User: The target is an LSM domain-containing protein from Bacillota, possibly just one domain of it: MTERELFDCLGKNVKIIFKDGQILEGFCEGFDTENDNAPRKASIDIRQKNSSHCVVAFADEIEKIELTDN

The starting binder is a nanobody: QVQLVESGGGLVQAGGSLRLSCAVSGRISSSRSVGWFRQAPGKEREFVATIFWSLSTALYADSVKGRFTISRDTAKNMVFLQMNSLKIEDTALYYCAVASTPYNILFDEEEDYGYWGQGTQVTVSS

Modelled complex:
């Protein structure tokens, strides 16, 4: 996935399909550019429903992102 | 069978950094999550962070996000926790754990983990 495609997820509910087939659903509450990360890869922050925990997913591990309702 | 040995704990001043290591003996399937939990005196063991064995994608407790980074080295069969900007409330016994099942989920509850290390102590002083 490109950095722009990740940025476009910000503020939206998404379903992420990883390149190894793993799946994650949640609200994209954050975005970091490759220059802001260590490692130097763009990432998004995903909040799963009713979770006090946050997922950091990297652009080069994502196969596709689908927008979801609610 | 999977056996886990944590190391890298110690005494550190608030604002400091530590890097924990977890050596895993045995095979870890690519779809398992491997994570860190911690237990402060008189408290229940709580989730810290977990990572897919096959990816860098990880789940963090809100209390540590932005300060801690979980990583793994599949060639060395190791998992790491880089802890920066440490606070007194980070004082705990830190456990490495491997999920019981190979589901495609980053597990954040201790009941989902079947293999545990003995723990390494982290003590943060003011």
């Amino acid at each position: 996935m490109t950095e722009r495609e990740l940025f476009d997820c910000l503020g939206k509910n998404v379903k992420i399909i990883f390149k190894d087939g793993q799946i994650l659903e949640g609200f994209c509450e954050g975005f970091d550019t490759e220059n802001d990360n260590a490692p130097r890869k763009a990432s998004i922050d995903i909040r799963q429903k009713n979770s006090s925990h946050c997922v950091v997913a990297f652009a080069d591990e994502i196969e596709k992102i689908e927008l979801t309702d609610n | 069978q999977v056996q886990l040995v944590e190391s890298g704990g110690g005494l550190v001043q608030a604002g400091g950094s530590l890097r924990l290591s977890c050596a895993v003996s045995g095979r870890i399937s690519s779809s398992r999550s491997v994570g860190w939990f911690r237990q402060a005196p008189g408290k229940e063991r709580e989730f810290v962070a977990t990572i897919f064995w096959s990816l860098s994608t990880a789940l963090y407790a809100d209390s540590v996000k932005g300060r801690f980074t979980i990583s793994r080295d599949t060639a060395k069969n190791m998992v790491f926790l880089q802890m920066n900007s440490l606070k007194i409330e980070d004082t705990a016994l830190y456990y490495c754990a491997v999920a019981s099942t190979p589901y495609n989920i980053l597990f954040d509850e201790e009941e989902d983990y079947g293999y545990w290390g003995q723990g390494t102590q982290v003590t943060v002083s003011s």

How does it sit on the target?

Reply: Mainly through CDR2 and the adjoining framework. With residues numbered sequentially along each chain, binder Ala58 and Tyr60 form backbone hydrogen bonds with target strand residues Val56 and Cys54. Binder Ser56 and Thr57 hydrogen-bond to target Glu61, while framework Asp62 and Lys65 form salt bridges with target Arg47 and Asp45. CDR3 reaches target Gln22, His53 and Val55.

All structures and changes in binding discussed here are computed, with no measurement to confirm them.

User: What happens with F52L+L55H+D108Y?

Reply: It scores below the start. Originally, binder Phe52 touches target Gln22, Leu55 lies against target Phe18, Asp20 and Glu61, and Asp108 hydrogen-bonds to target His53. The variant has no reliable pose, so its contacts are unknown and no single swap can be blamed.

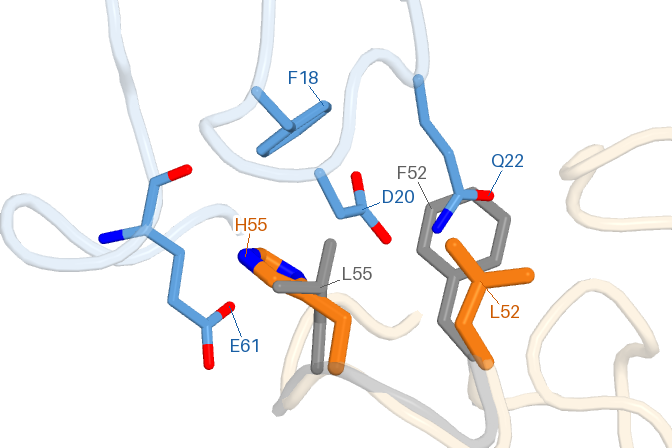
L55H and F52L overlaid on the earlier pose near target Phe18, Asp20, Gln22 and Glu61, with old side chains gray, new ones orange and target residues blue. Only one of the repeated predictions is pictured each time, with dashes for its possible hydrogen bonds; the discussion ignores those that don't recur across predictions.

User: And S56L+L59Q+L106N?

Reply: This is a predicted loss, with no dependable placement. Binder Leu59 and Leu106 both start against target Val55, so polar replacements may weaken that hydrophobic contact. Leucine at 56 also lacks the hydroxyl that serine offers target Glu61.

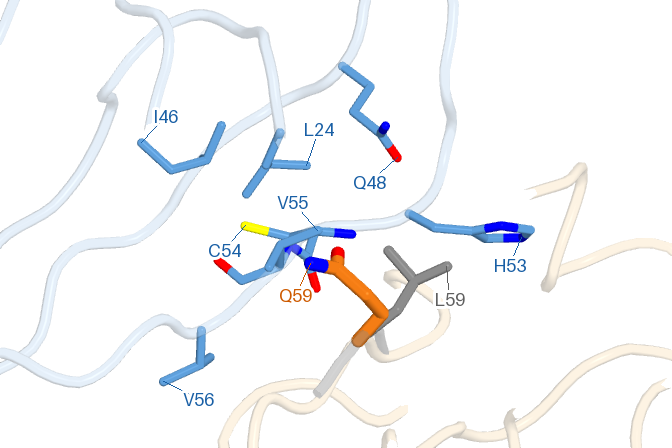
L59Q overlaid on the earlier pose near target His53, Cys54 and Val55.

User: How does F52M+L59M fare?

Reply: It is expected to be a stronger binder and becomes the incumbent. Binder Met52 keeps the contact with target Gln22, and Met59 stays against target His53 and Val55 but leaves Cys54. Binder Asn104 gains hydrogen bonds to target Asp20 and Gln22. Flexible methionines may let the loops settle, though their separate contributions are unknown.

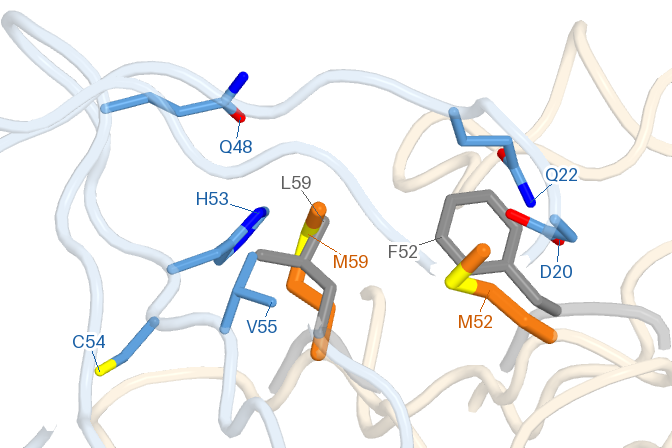
L59M and F52M with target Gln22, His53 and Val55.

User: What about S54H+L55Q?

Reply: The pair scores far below the incumbent and cannot be placed with confidence. It removes binder Ser54, which hydrogen-bonds to target Asp20, and Leu55, which covers target Phe18. Added bulk at 54 or polarity at 55 could be responsible.

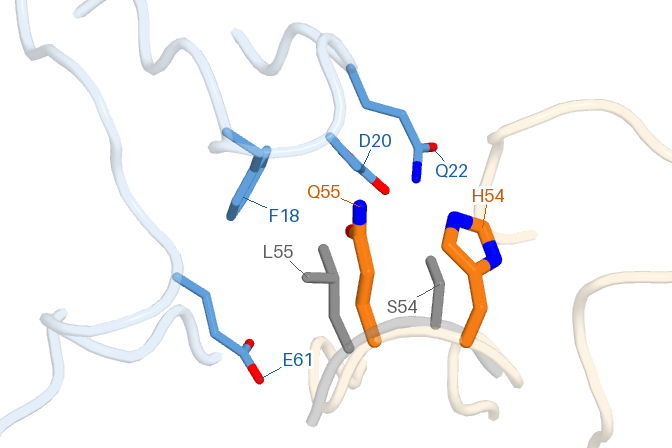
L55Q and S54H overlaid on the earlier pose near target Phe18, Asp20 and Glu61.

User: What does A58I+M59L do?

Reply: It is predicted to destabilize the complex greatly, and its pose is uncertain. Leucine at 59 is workable in the starting design, so suspicion falls on isoleucine. Binder Ala58 pairs backbone to backbone with target Val56, and a branched side chain might crowd that pairing.

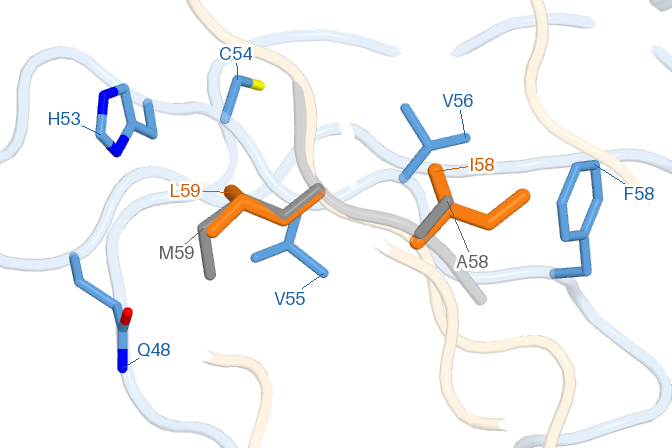
M59L and A58I overlaid on the earlier pose near target His53, Val55 and Val56.

User: And S54N alone?

Reply: It is predicted to be harmless but no improvement, so serine stays. The hydrogen bond from binder Ser54 to target Asp20 disappears, and asparagine finds no consistent contact. That bond therefore seems dispensable.

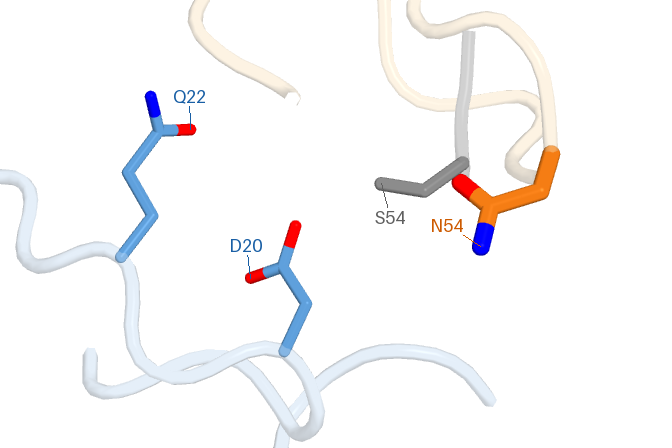
S54N beside target Asp20 and Gln22.

User: How about L55R?

Reply: The predicted loss is large, and no trustworthy pose emerges. Arginine might seem suited to target Asp20 and Glu61, but binder Leu55 also contacts Phe18. This single swap suggests that nonpolar packing matters more here than complementary charge.

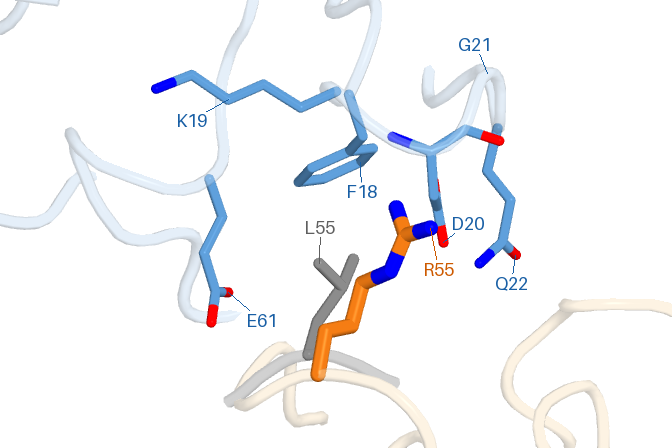
L55R overlaid on the earlier pose near target Phe18, Asp20 and Glu61.

User: What comes of S54Y+S56M+D108Y?

Reply: A much weaker binder is expected, with its placement unresolved. The swaps replace binder residues that hydrogen-bond to target Asp20, Glu61 and His53, respectively. Two larger side chains might also crowd the CDR2 turn, but the effects cannot be separated.

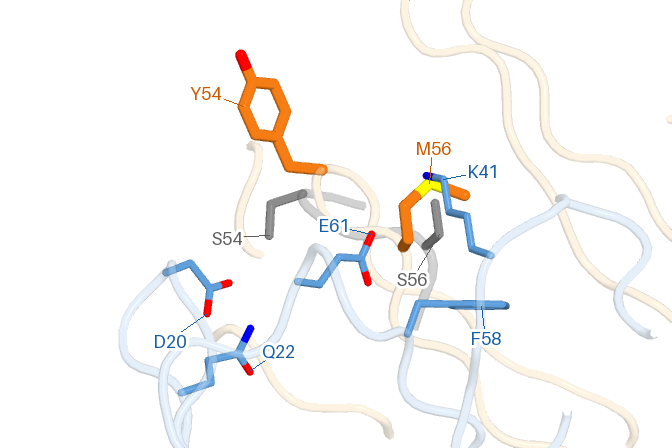
S54Y and S56M overlaid on the earlier pose near target Asp20, Phe58 and Glu61.

User: And A58Q+I105F+D108N?

Reply: That combination is predicted to be harmful. In the incumbent, binder Ala58 pairs with target Val56, Ile105 only grazes target Gln22, and Asp108 bonds to target His53. Enlarging 58 may disturb the strand pairing, but the variant's pose is too uncertain to tell.

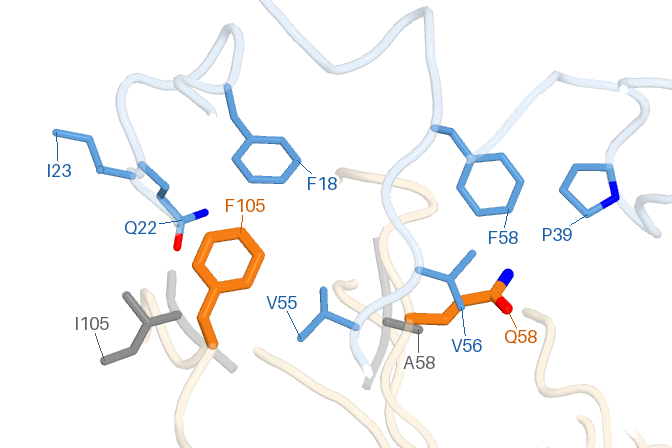
A58Q and I105F with target Gln22, Val56 and Phe58.

User: What does D108Y do by itself?

Reply: It gives a predicted gain and joins the two methionines in the incumbent. Binder Tyr108 rests against target His53 without the aspartate's hydrogen bond, and binder Asn104 loses its bond to target Asp20. An aromatic face against the histidine ring plausibly outweighs both. The earlier losses containing D108Y thus probably reflect the accompanying swaps.

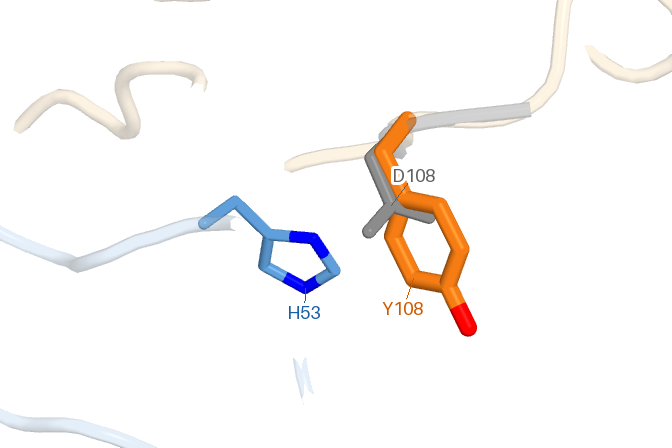
D108Y beside target His53.

User: How does L106T+Y108L compare?

Reply: It scores well below the incumbent. Binder residue 106 shifts from target Val55 to Gln48, Leu108 still touches target His53, and binder Tyr103 picks up target Gln22. Smaller side chains may cover this surface less well, though the contacts alone do not explain so large a drop.

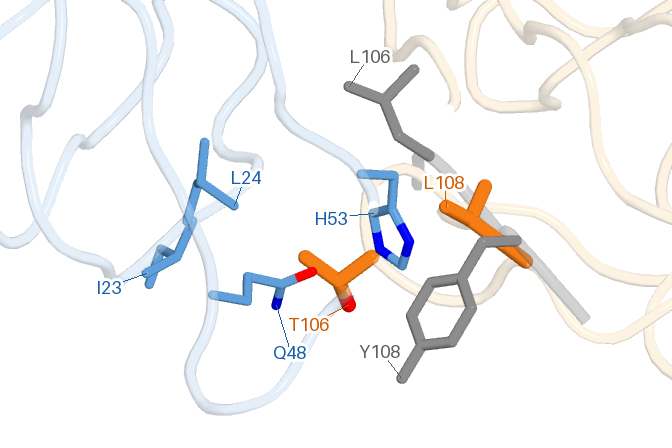
L106T and Y108L near target Leu24, Gln48 and His53, with the old binder overlaid on the new pose.

User: What about T57G+L106R?

Reply: These are predicted to destabilize the complex severely, leaving no credible pose. Binder Thr57 contacts target Phe18 and Ala57 and hydrogen-bonds to Glu61; glycine removes its side chain and may loosen the backbone. Arginine at 106 meanwhile puts charge where leucine meets target Val55.

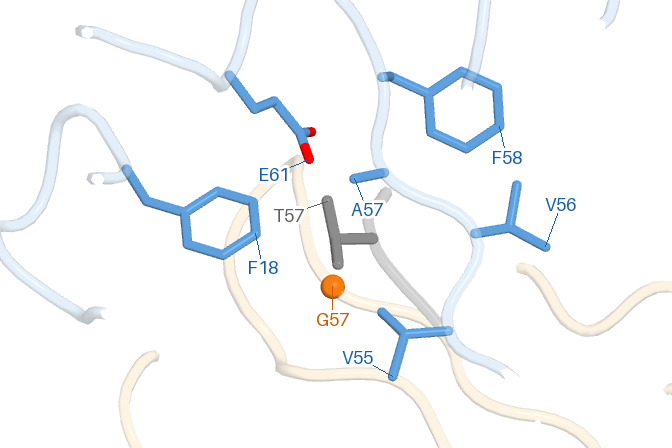
T57G overlaid on the earlier pose near target Phe18, Ala57 and Glu61.

User: And S56R+I105R?

Reply: The result is a large predicted loss without a settled pose. Binder Ser56 sits against target Phe58 and bonds to Glu61 through its backbone, while Ile105 just brushes target Gln22. Long, charged side chains may fit poorly at either site.

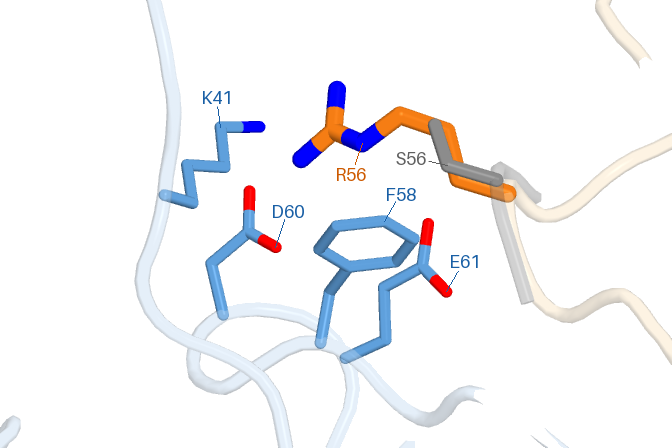
S56R overlaid on the earlier pose near target Lys41, Phe58, Asp60 and Glu61.

User: What happens with S56R+A58R+M59L?

Reply: This variant is expected to bind far more weakly, and its position is unclear. It alters the binder stretch that runs along target His53, Val55, Val56 and Phe58. Two bulky arginines could disrupt the backbone bonds there, though neither is tested alone.

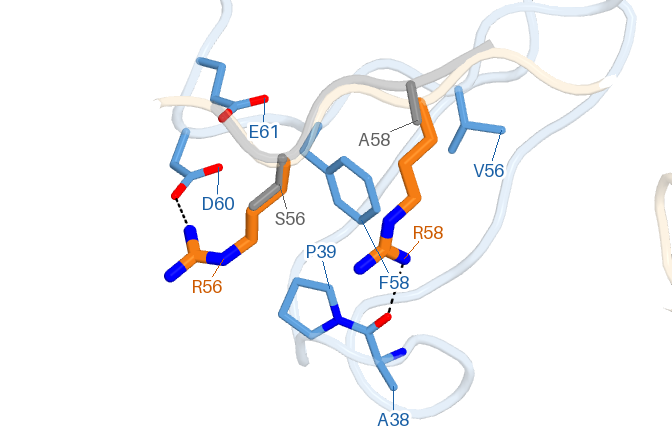
S56R and A58R with target Val56, Phe58, Asp60 and Glu61.

User: How about L55K+Y108T?

Reply: It scores far below the incumbent and yields no convincing pose. Binder Leu55 lies against target Asp20 and Glu61, where lysine may share arginine's difficulty. Threonine also gives up the binder's aromatic contact with target His53.

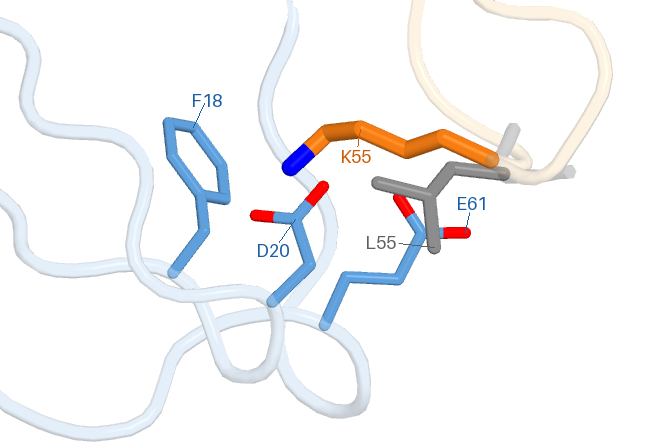
L55K overlaid on the earlier pose near target Phe18, Asp20 and Glu61.

User: What does S33N+L55F+S56H do?

Reply: It brings a large predicted gain, and all three swaps enter the incumbent. Binder Phe55 keeps leucine's contacts with target Asp20 and Glu61. His56 retains target Phe58 and the backbone bond to Glu61, adding contact with Pro39 and a further hydrogen bond to Glu61. Binder residue 33, in CDR1, has no lasting target contact before or after.

Elsewhere, binder Met59 regains target Cys54, Leu106 moves from target Val55 to Leu24 and Gln48, and Met52 leaves target Gln22. The two rings may fill the CDR2 site better, but the credit belongs to the set.

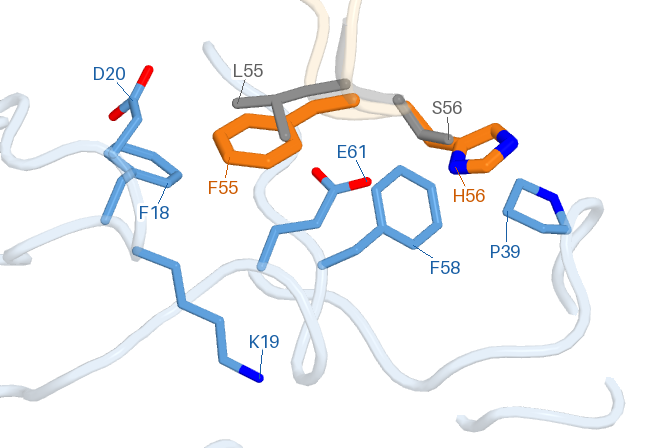
S56H and L55F with target Asp20, Pro39, Phe58 and Glu61.

User: And F55Y+T57S+Y108E?

Reply: It is predicted to be very harmful, with no reliable pose. On the binder, tyrosine adds a hydroxyl near target Asp20 and Glu61, serine drops a methyl near target Phe18 and Ala57, and glutamate replaces the ring against target His53. Any of these could contribute.

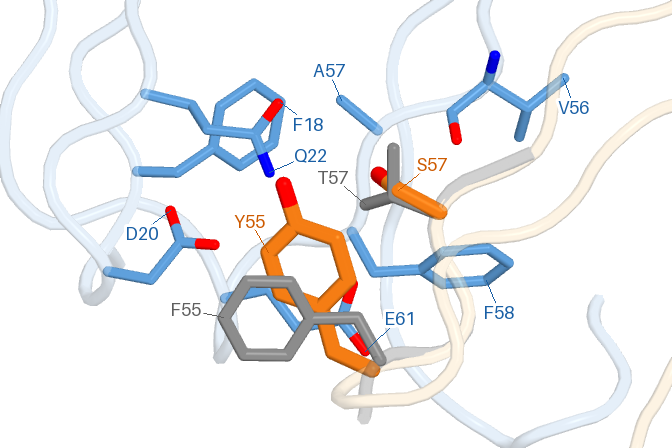
F55Y and T57S overlaid on the earlier pose near target Phe18, Asp20, Ala57 and Glu61.

User: Which design is best overall?

Reply: The one carrying S33N+F52M+L55F+S56H+L59M+D108Y, which scores far above the start and has a confidently modelled interface.

Its sequence is: QVQLVESGGGLVQAGGSLRLSCAVSGRISSSRNVGWFRQAPGKEREFVATIMWSFHTAMYADSVKGRFTISRDTAKNMVFLQMNSLKIEDTALYYCAVASTPYNILFYEEEDYGYWGQGTQVTVSS

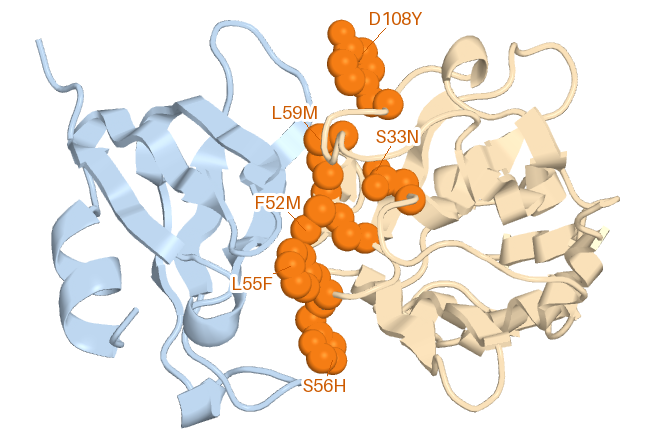
The final complex, with the target pale blue, the binder pale orange and side chains that differ from the start as orange spheres.

User: What does this target want from a binder?

Reply: The predictions favor keeping the backbone pairing of binder Ala58 and Tyr60 with target Val56 and Cys54, along with the salt bridges from binder Asp62 and Lys65 to target Arg47 and Asp45.

In CDR2, they favor a nonpolar residue such as phenylalanine at 55, histidine at 56 to reach target Pro39, Phe58 and Glu61, and threonine at 57 for both packing and hydrogen bonding. A small residue at 58 and methionine at 59 appear to suit the target strand. In CDR3, they favor tyrosine at 108 against target His53 and leucine at 106, with the backbone of 104 and 105 bonding to target Gln22.

The clearest thing to avoid is arginine at binder position 55, despite the nearby acidic residues. Other polar residues at 55, arginine at 56, bulk at 58, smaller residues at 57 and polar residues at 106 also accompany predicted losses, but only in combinations, so those warnings are less certain.